The binder covers an arginine-rich patch of loops, a strand edge and neighbouring helices on 6,7-dimethyl-8-ribityllumazine synthase from Actinomycetota.

Target sequence: MRGPGHAPGQLSVPDGYGTLTGSSDGARRSVAVVVSRFNGEVTNKLLESALEELELAGVARDAVTVVQVPGAFELPLGAMALAKTRRYACIVALGCVIRGETPHFDYVAGEAASGLQLAALETGVPVSFGVLTLESADQADERVAKGAEAVRTALEMADLFSQLRASANA

The starting design is an 80-residue minibinder with three helices: MTVKERFRERFREFMKKEFPDLSDDEIDEVFEKMIDEQIKNAYDLYEDVGDEEFNEFAKNIFYNAYDEIEESAKKVRAAR

In silico complex, binder last:
Amino acid sequence: MRGPGHAPGQLSVPDGYGTLTGSSDGARRSVAVVVSRFNGEVTNKLLESALEELELAGVARDAVTVVQVPGAFELPLGAMALAKTRRYACIVALGCVIRGETPHFDYVAGEAASGLQLAALETGVPVSFGVLTLESADQADERVAKGAEAVRTALEMADLFSQLRASANA
Amino acid sequence: MTVKERFRERFREFMKKEFPDLSDDEIDEVFEKMIDEQIKNAYDLYEDVGDEEFNEFAKNIFYNAYDEIEESAKKVRAAR
């Protein structure tokens, strides 16, 4: 165990600077999860991982909306539509593209990433990227924790943005 | 009733529960300065939403913005 103030994967900010740090606490947050059906054996595991993390974070079950789309290419359109409703503190995008099984692998992976970023930047609603890009299907089980990581990222960004908007109103 | 008016009505109910010390005028000021500005581009999406679903969606929107609402309420009170 590292000493006080220096956990693995954390920044150390000296005294005297103001900092804003988002938490992944989900109390009072509503969250949309947009998940692709293509490669569904993998995306089901991603979804399970994400839903478990939402529960651990304190997001009420009835505050979560799961939207299914055909494939990873449709994730940005779903995310943009959900973000534009203003109903959700953040969006979690889940998908899986596998080289050799996903037609036009590089194109689909790149366009999904770019479109999800666009949805977030255009709306100011955090959209996390829980899309696995695999060389083969047998890599999937080692990476399904990406679903939980995407939830934590989305919730942290939602909290950070809430703090930023609150201080702008002060 | 317009979509904006439906949101304002739900916001008054929310604020009377969460911030009972505010007057109706103060609540309406928070609505106009913050909530309306943040969601007005989405009003068209709610034109045909029934009351039960609308109430749930409005609650989600307001709770997502709770910290912002609290800070805006403080600013409105301080200006009085």
């Amino acid at each position: 165990m590292r000493g006080p103030g220096h956990a693995p994967g954390q920044l150390s900010v000296p005294d005297g600077y103001g900092t804003l740090t988002g938490s992944s606490d989900g109390a009072r947050r509503s969250v949309a999860v947009v998940v692709s059906r293509f490669n569904g054996e993998v995306t089901n595991k991603l979804l399970e991982s994400a839903l478990e993390e939402l529960e651990l974070a304190g997001v009420a079950r009835d505050a979560v909306t799961v939207v299914q789309v055909p494939g990873a290419f449709e994730l940005p359109l779903g995310a943009m539509a959900l973000a534009k409703t203003r109903r959700y503190a953040c969006i979690v995008a889940l998908g899986c593209v596998i080289r050799g099984e996903t037609p036009h692998f590089d194109y689909v992976a790149g366009e999904a990433a770019s479109g999800l970023q666009l949805a977030a930047l255009e709306t100011g609603v955090p959209v996390s990227f829980g899309v696995l890009t695999l060389e083969s299907a047998d890599q999937a089980d080692e990476r399904v924790a990406k679903g939980a990581e995407a939830v934590r990222t989305a919730l942290e960004m939602a909290d950070l943005f809430s703090q930023l908007r609150a201080s702008a109103n002060a | 009733m317009t979509v904006k008016e439906r949101f304002r009505e739900r916001f008054r109910e929310f604020m009377k529960k969460e911030f009972p010390d505010l007057s109706d005028d103060e609540i309406d000021e928070v609505f106009e300065k913050m909530i309306d500005e943040q969601i007005k581009n989405a009003y068209d999406l709610y034109e045909d939403v029934g009351d039960e679903e609308f109430n749930e969606f409005a609650k989600n929107i307001f709770y997502n913005a709770y910290d912002e609402i609290e800070e805006s309420a403080k600013k409105v009170r301080a200006a009085r």

All structures and binding outcomes here are computer predictions, not measurements. Each variant is compared with the baseline, the best design up to that point, and its swaps are dropped unless it becomes the new baseline. Swapped residues always belong to the binder, and the partners they touch belong to the target.

What happens with Phe57 to Tyr, Asn64 to Gln and Tyr66 to Thr, all in helix 3? Phe57 rests on target Arg87 and Tyr66 on Arg28, while Asn64 hydrogen-bonds to Arg29, Ser30 and Arg87. Predicted binding is greatly reduced, and no reliable pose emerges. The longer glutamine may misalign those hydrogen bonds, though any of the swaps could contribute.

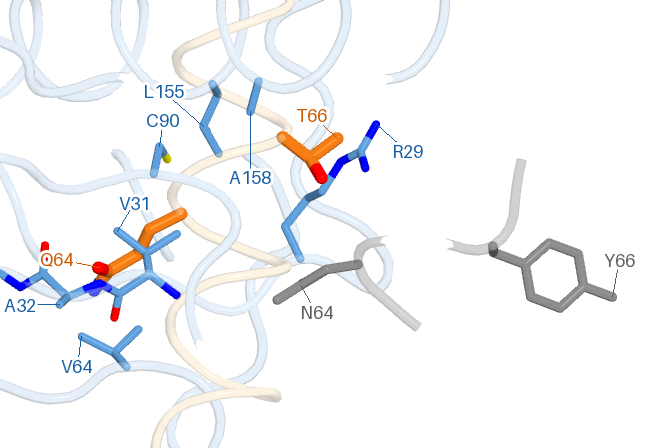
Asn64 to Gln and Tyr66 to Thr are overlaid on the earlier pose, with old side chains gray, new ones orange and target residues, including Arg29 and Val31, blue. Here and below, any dashes link polar atoms that lie close in one sampled model; the text goes by what most predictions agree on, which may be fewer bonds.

How do Asn60 to Ser and Asn64 to Ser fare? Both asparagines lie against target Ser30, and Asn64 also bonds to its side chain and backbone. The variant is a poorer predicted binder and cannot be placed with confidence. Serine is polar but may be too short to bridge the same partners.

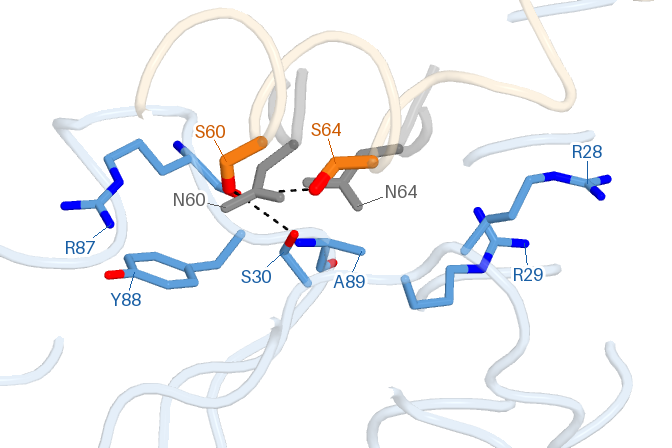
Asn60 to Ser and Asn64 to Ser appear near target Ser30 and Arg87.

What follows from Ile61 to Gln, Asn64 to Gln and Lys75 to Phe? Ile61 leans on target Arg86 and Arg87, Asn64 holds its hydrogen bonds, and Lys75 grazes Asn169 and Ala170. The predicted effect is strongly negative, with no dependable pose. Losing nonpolar packing while lengthening residue 64 is a plausible cause.

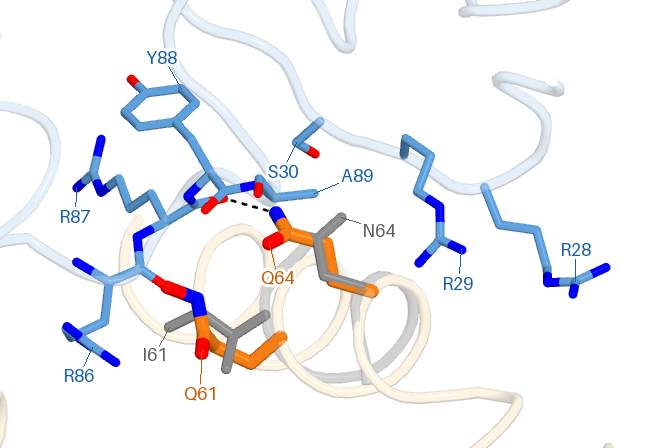
Ile61 to Gln and Asn64 to Gln are shown with target Ser30, Arg86 and Arg87.

What do Met34 to Trp and Asn64 to Asp do? Met34, in helix 2, only brushes target Asn169, whereas Asn64 bonds to the backbone of Ser30 and Arg87. This variant underperforms badly in silico, and its placement is uncertain. Aspartate has asparagine's shape but lacks its hydrogen-donating amide, which may matter, as may the tryptophan's bulk.

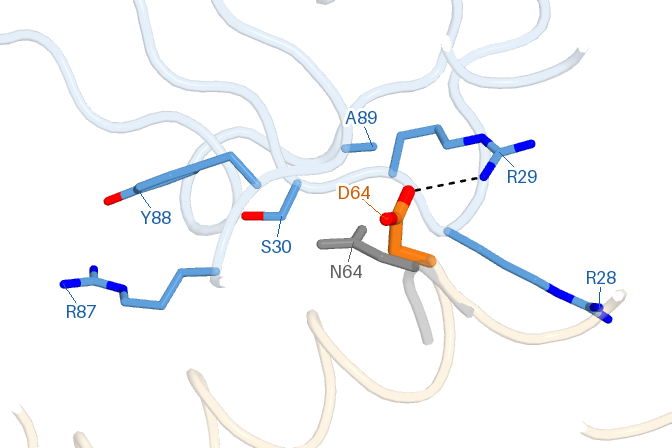
Asn64 to Asp is drawn beside target Ser30, Arg87 and Ala89.

How does the design respond to Val3 to Ile, Tyr66 to Phe and Glu68 to Gln? Val3 has no lasting target contact, Tyr66 lies on Arg28, and Glu68 forms a salt bridge with Arg165. Predicted binding is sharply reduced. No trustworthy pose shows why, but neutral glutamine cannot keep the salt bridge, making it a reasonable suspect.

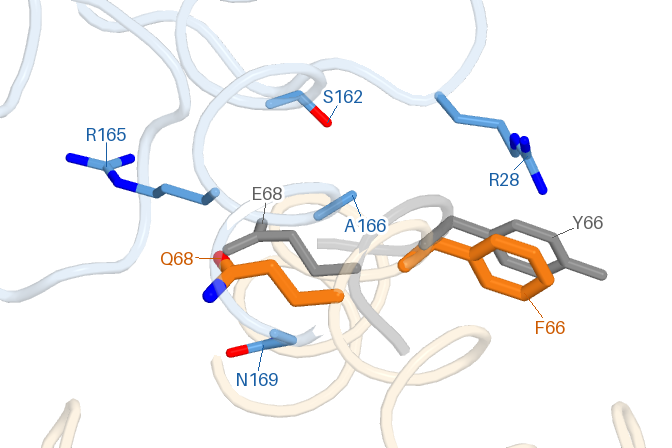
Tyr66 to Phe and Glu68 to Gln appear with target Arg28, Arg165 and Ala166.

What about Tyr63 to Glu, Asn64 to Tyr and Lys75 to Arg? Tyr63 rests against target Arg28, Asn64 nestles by Ser30 and Ala89, and Lys75 skims Asn169 and Ala170. The result is a far poorer predicted binder with no settled pose. An aromatic ring may not fit where the small amide sits.

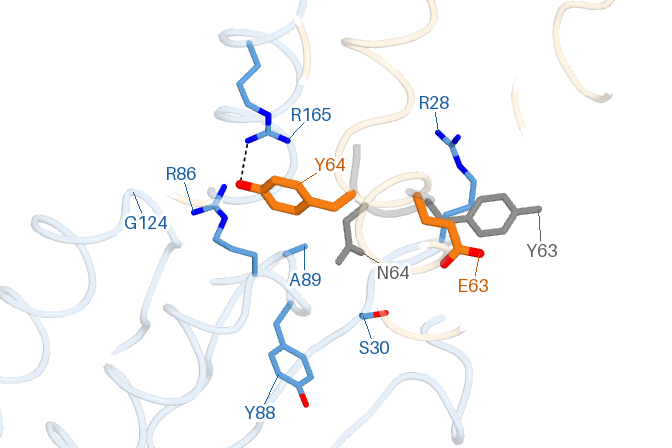
Tyr63 to Glu and Asn64 to Tyr are shown near target Arg28, Ser30 and Ala89.

What comes of Lys33 to Ala, Asn60 to Asp and Tyr63 to Asn? Lys33, in helix 2, has no stable partner, while Asn60 touches target Ser30 and Tyr63 touches Arg28. Predicted binding is greatly improved, and all three swaps enter the baseline. Asp60 keeps Ser30 and adds a salt bridge to Arg87, and Asn63 both contacts and hydrogen-bonds to Arg28. Binder Glu18 also gains a salt bridge to Arg28, though binder Tyr46 leaves Arg87. Ala33 still has no partner, so better polar pairing with the arginines is the likely reason, although no swap is tested alone.

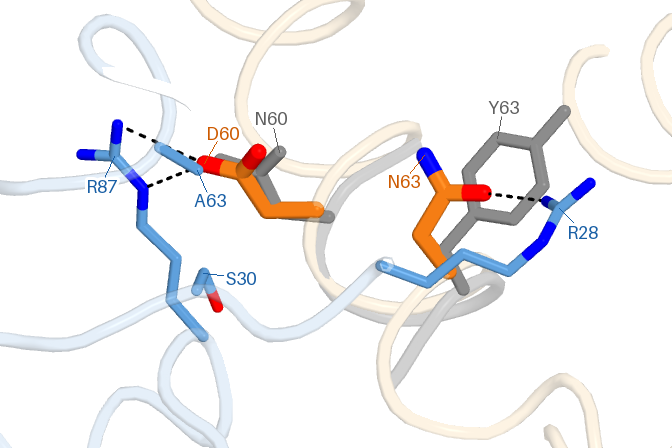
Asn60 to Asp and Tyr63 to Asn are drawn with target Arg28, Ser30 and Arg87.

How do Leu45 to Asn and Ile61 to Thr compare with this baseline? Leu45, in the loop after helix 2, sits on target Thr85, and Ile61 on Arg86 and Arg87. The predicted effect is strongly negative. Asn45 bonds to the backbone of Lys84, but Thr61 hardly reaches Arg86, and binder Gln38 and Ala42 lose contacts with Arg86 and Thr85 respectively. The new bond apparently cannot repay the lost packing.

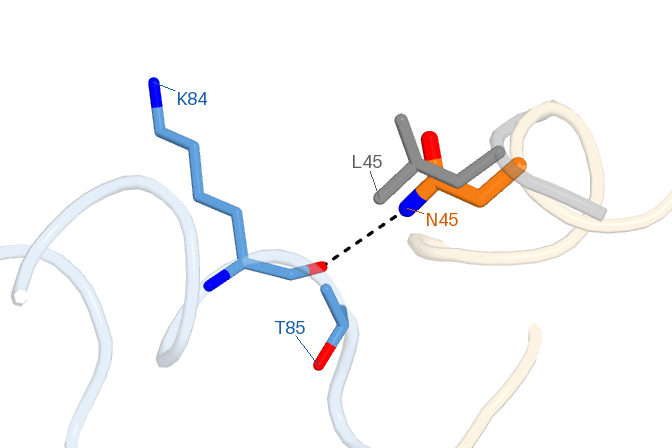
Leu45 to Asn appears beside target Lys84 and Thr85.

What is the effect of Gln38 to Ala, Ile61 to Glu and Lys75 to Val? The backbone of Gln38 bonds to target Arg86, Ile61 lies along Arg86 and Arg87, and Lys75 grazes Asn169 and Ala170. The variant underperforms by a wide margin in silico, with no reliable pose. Despite the nearby arginines, position 61 may need nonpolar surface more than negative charge.

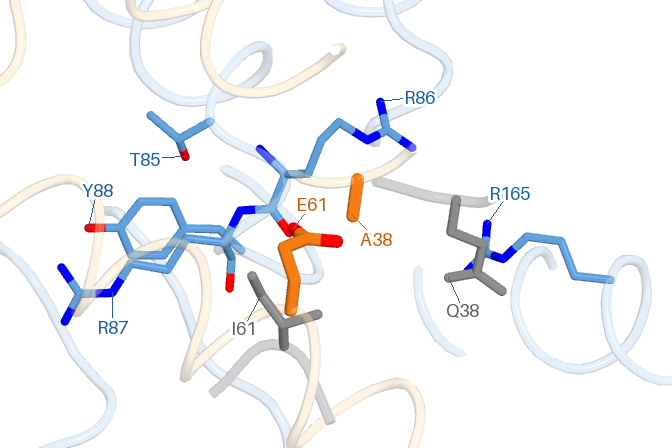
Gln38 to Ala and Ile61 to Glu are overlaid on the earlier pose near target Arg86 and Arg87.

Where do Ile39 to Asp and Asn63 to Trp lead? Ile39, in helix 2, lightly touches target Arg86, and Asn63 hydrogen-bonds to Arg28. Predicted binding is much reduced, and the pose is unresolved. Tryptophan probably forfeits the bond to Arg28, but the aspartate may share the blame.

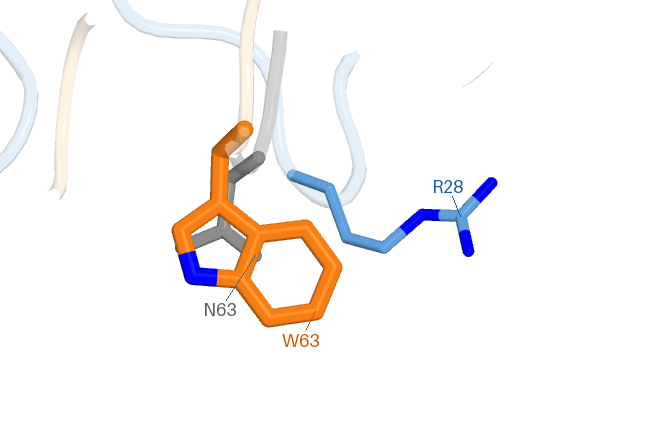
Asn63 to Trp is shown with target Arg28.

What happens with Gln38 to Leu, Phe57 to Ala and Ile61 to Ala? Gln38 bonds through its backbone to target Arg86, Phe57 contacts Arg87, and Ile61 contacts both. This is a much poorer predicted binder that cannot be placed reliably. The alanines may leave too little surface against the arginines.

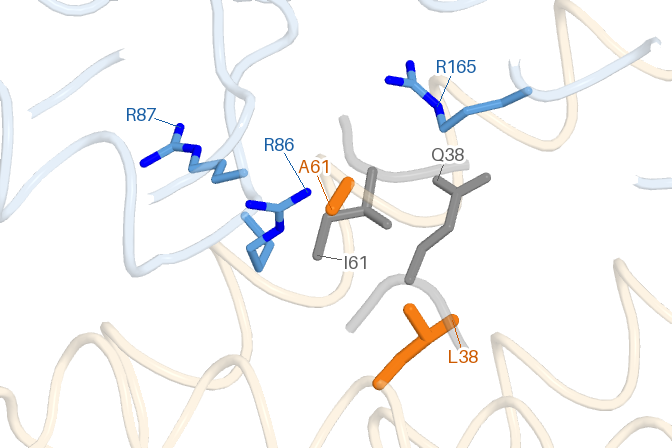
Gln38 to Leu and Ile61 to Ala are overlaid on the earlier pose by target Arg86, Arg87 and Arg165.

How do Asn63 to Gly and Asn64 to Leu fare? Asn63 bonds to target Arg28, and Asn64 to Arg29, Ser30 and Arg87. The predicted effect is heavily negative, leaving no convincing pose. Neither replacement offers side-chain hydrogen bonds, and glycine may also loosen the helix.

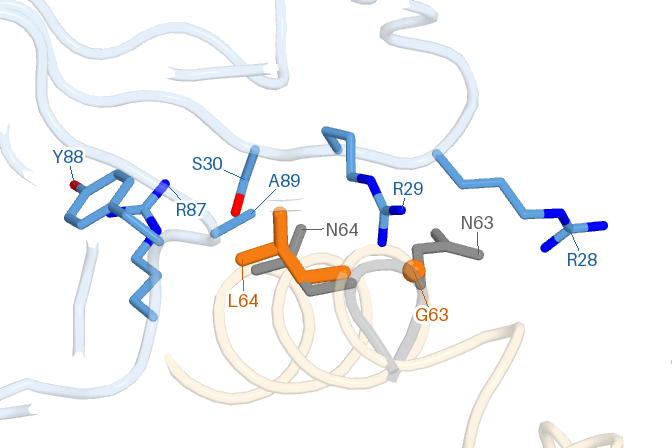
Asn63 to Gly and Asn64 to Leu are overlaid on the earlier pose near target Arg28, Ser30 and Arg87.

What do Asn41 to Asp and Glu71 to Ala bring? Asn41, in the loop, has no steady partner, and Glu71, in helix 3, rests on target Ala166. The variant outperforms the baseline in silico, and both swaps are kept. Asp41 forms a salt bridge with Arg86 and Ala71 still meets Ala166, although binder Gln38 loses its bond to Arg86. The new charge pair may explain the gain, but its share is not isolated.

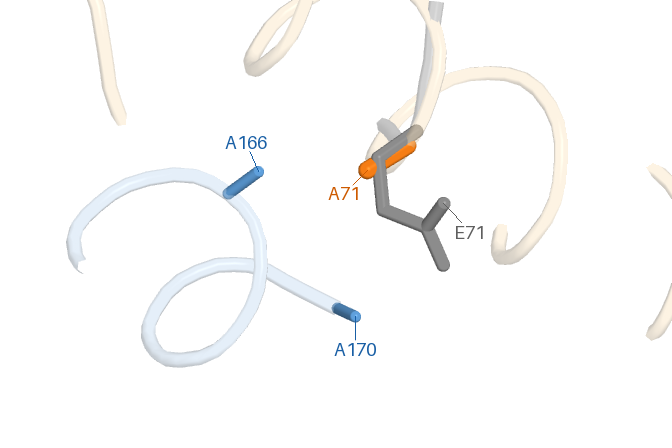
Glu71 to Ala is drawn with target Ala166 and Ala170.

What results from Ile39 to Asp and Asp67 to Gln? Ile39 now rests on target Arg86, while Asp67 pairs with Arg29 but sits near the like-charged Asp159. Predicted binding is greatly reduced. Asp39 gains a salt bridge to Arg86, and Gln67 bonds to Asp159 and touches Ser162. However, the Arg29 bridge goes, binder Asp41 and Ile61 lose Arg86, and binder Ala42 loses Thr85. The new contacts seem to displace more useful ones.

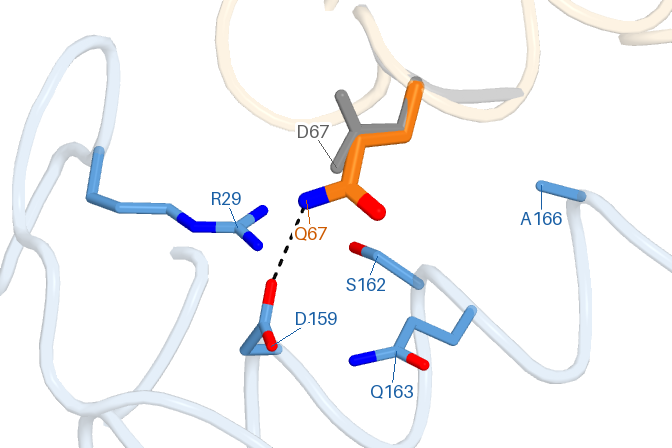
Asp67 to Gln appears among target Arg29, Asp159 and Ser162.

How does the design take Met34 to Val and Phe57 to Thr? Met34 brushes target Asn169, and Phe57 lies on Arg87. The predicted effect is positive, so both swaps join the baseline. Each new residue keeps its predecessor's contact, while binder Asn64 gains a backbone-to-backbone bond with Arg28 and binder Ile61 loses Arg86. Smaller side chains may let the helix settle differently, but the direct contacts do not explain the gain.

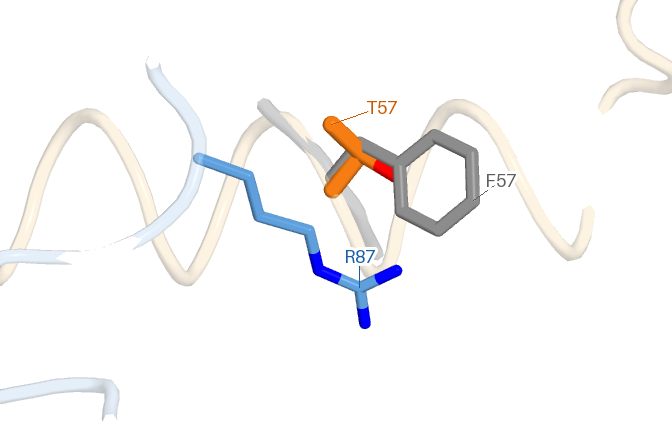
Phe57 to Thr is shown beside target Arg87.

What about Ala42 to Lys, Glu56 to Ile and Glu68 to Asp? Ala42 touches target Arg86, Glu56 skims Arg87, and Glu68 engages Ser162, Arg165 and Ala166. The variant is a far poorer predicted binder. Lys42 adds a bond to the Lys84 backbone, and Ile56 stays peripheral. Asp68 keeps the Arg165 bridge and bonds to the Ala166 backbone but loses Ser162. Despite new hydrogen bonds elsewhere, binder Gln38, Asp41 and Leu45 lose their partners, suggesting that the lysine or the shorter acid disturbs the fit.

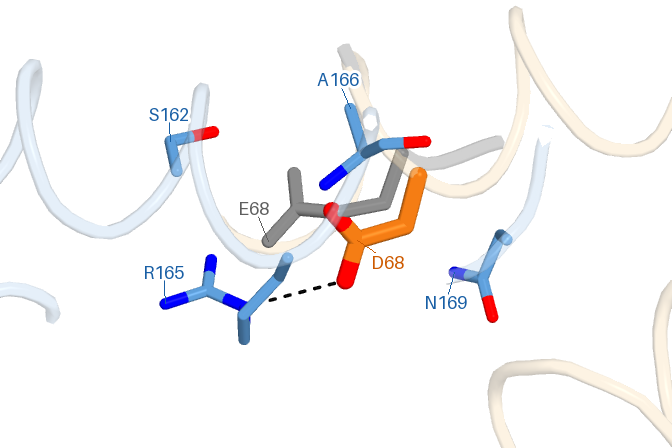
Glu68 to Asp is drawn with target Ser162, Arg165 and Ala166.

What follows from Phe14 to Leu and Tyr66 to Trp? Phe14, in helix 1, just reaches target Arg28, and Tyr66 lies against it. Predicted binding is essentially unchanged, and the baseline stays. Leu14 has no steady contact, while Trp66 still covers Arg28. Gains elsewhere, such as a bond from binder Asp67 to Ser162, may offset losses that include binder Glu18's salt bridge.

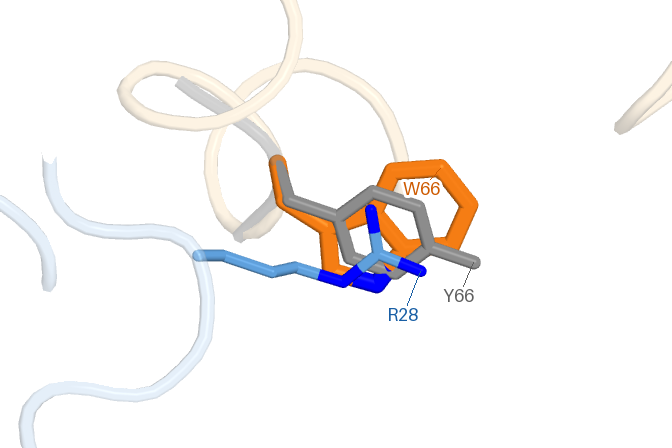
Tyr66 to Trp appears next to target Arg28.

How do Ile61 to Tyr and Asn64 to Tyr compare? Ile61 rests on target Arg87, and Asn64 bonds to Arg28, Arg29, Ser30 and Arg87. The pair underperforms severely in silico, with no credible pose. The large rings probably crowd the site and disrupt its hydrogen bonds.

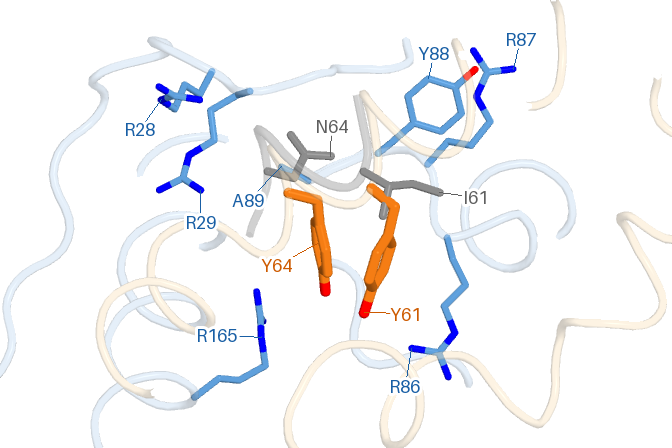
Ile61 to Tyr and Asn64 to Tyr are shown near target Arg29, Arg86 and Arg87.

The best design overall, a far better predicted binder than the start, carries Lys33 to Ala, Met34 to Val, Asn41 to Asp, Phe57 to Thr, Asn60 to Asp, Tyr63 to Asn and Glu71 to Ala.

Its sequence: MTVKERFRERFREFMKKEFPDLSDDEIDEVFEAVIDEQIKDAYDLYEDVGDEEFNETAKDIFNNAYDEIEASAKKVRAAR

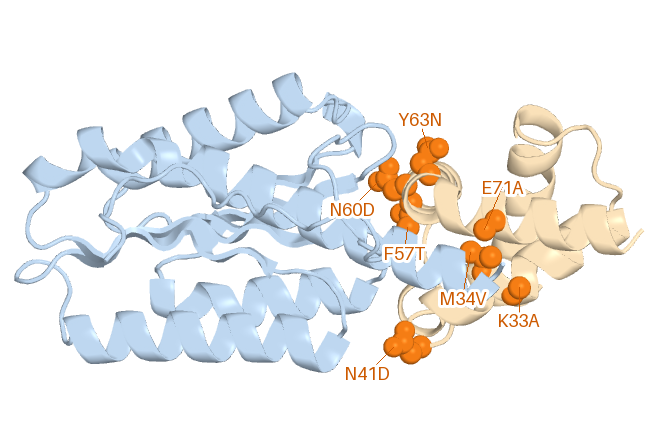
The final complex shows the target in pale blue and the binder in pale orange, with side chains that differ from the start as orange spheres.

The predictions favor a binder whose third helix holds Asn64 against target Ser30 and the Arg87 backbone. Every variant replacing it does worse, though always alongside other swaps. Around it, they favor polar partners for the target's arginines: Asp60 for Arg87, Asp41 for Arg86, Asn63 and Glu18 for Arg28, Asp67 for Arg29, and Glu68 for Arg165.

They also favor nonpolar binder residues Ile39, Ala42, Leu45 and Ile61 against target Thr85 to Arg87. In the binder, threonine suffices at 57 and alanine at 71, and either tyrosine or tryptophan serves at 66. Judging from these combined swaps, the things to avoid are acids at 39 or 61, polar, tiny or bulky replacements for Ile61, glycine or tryptophan at 63, and a neutral or shortened Glu68.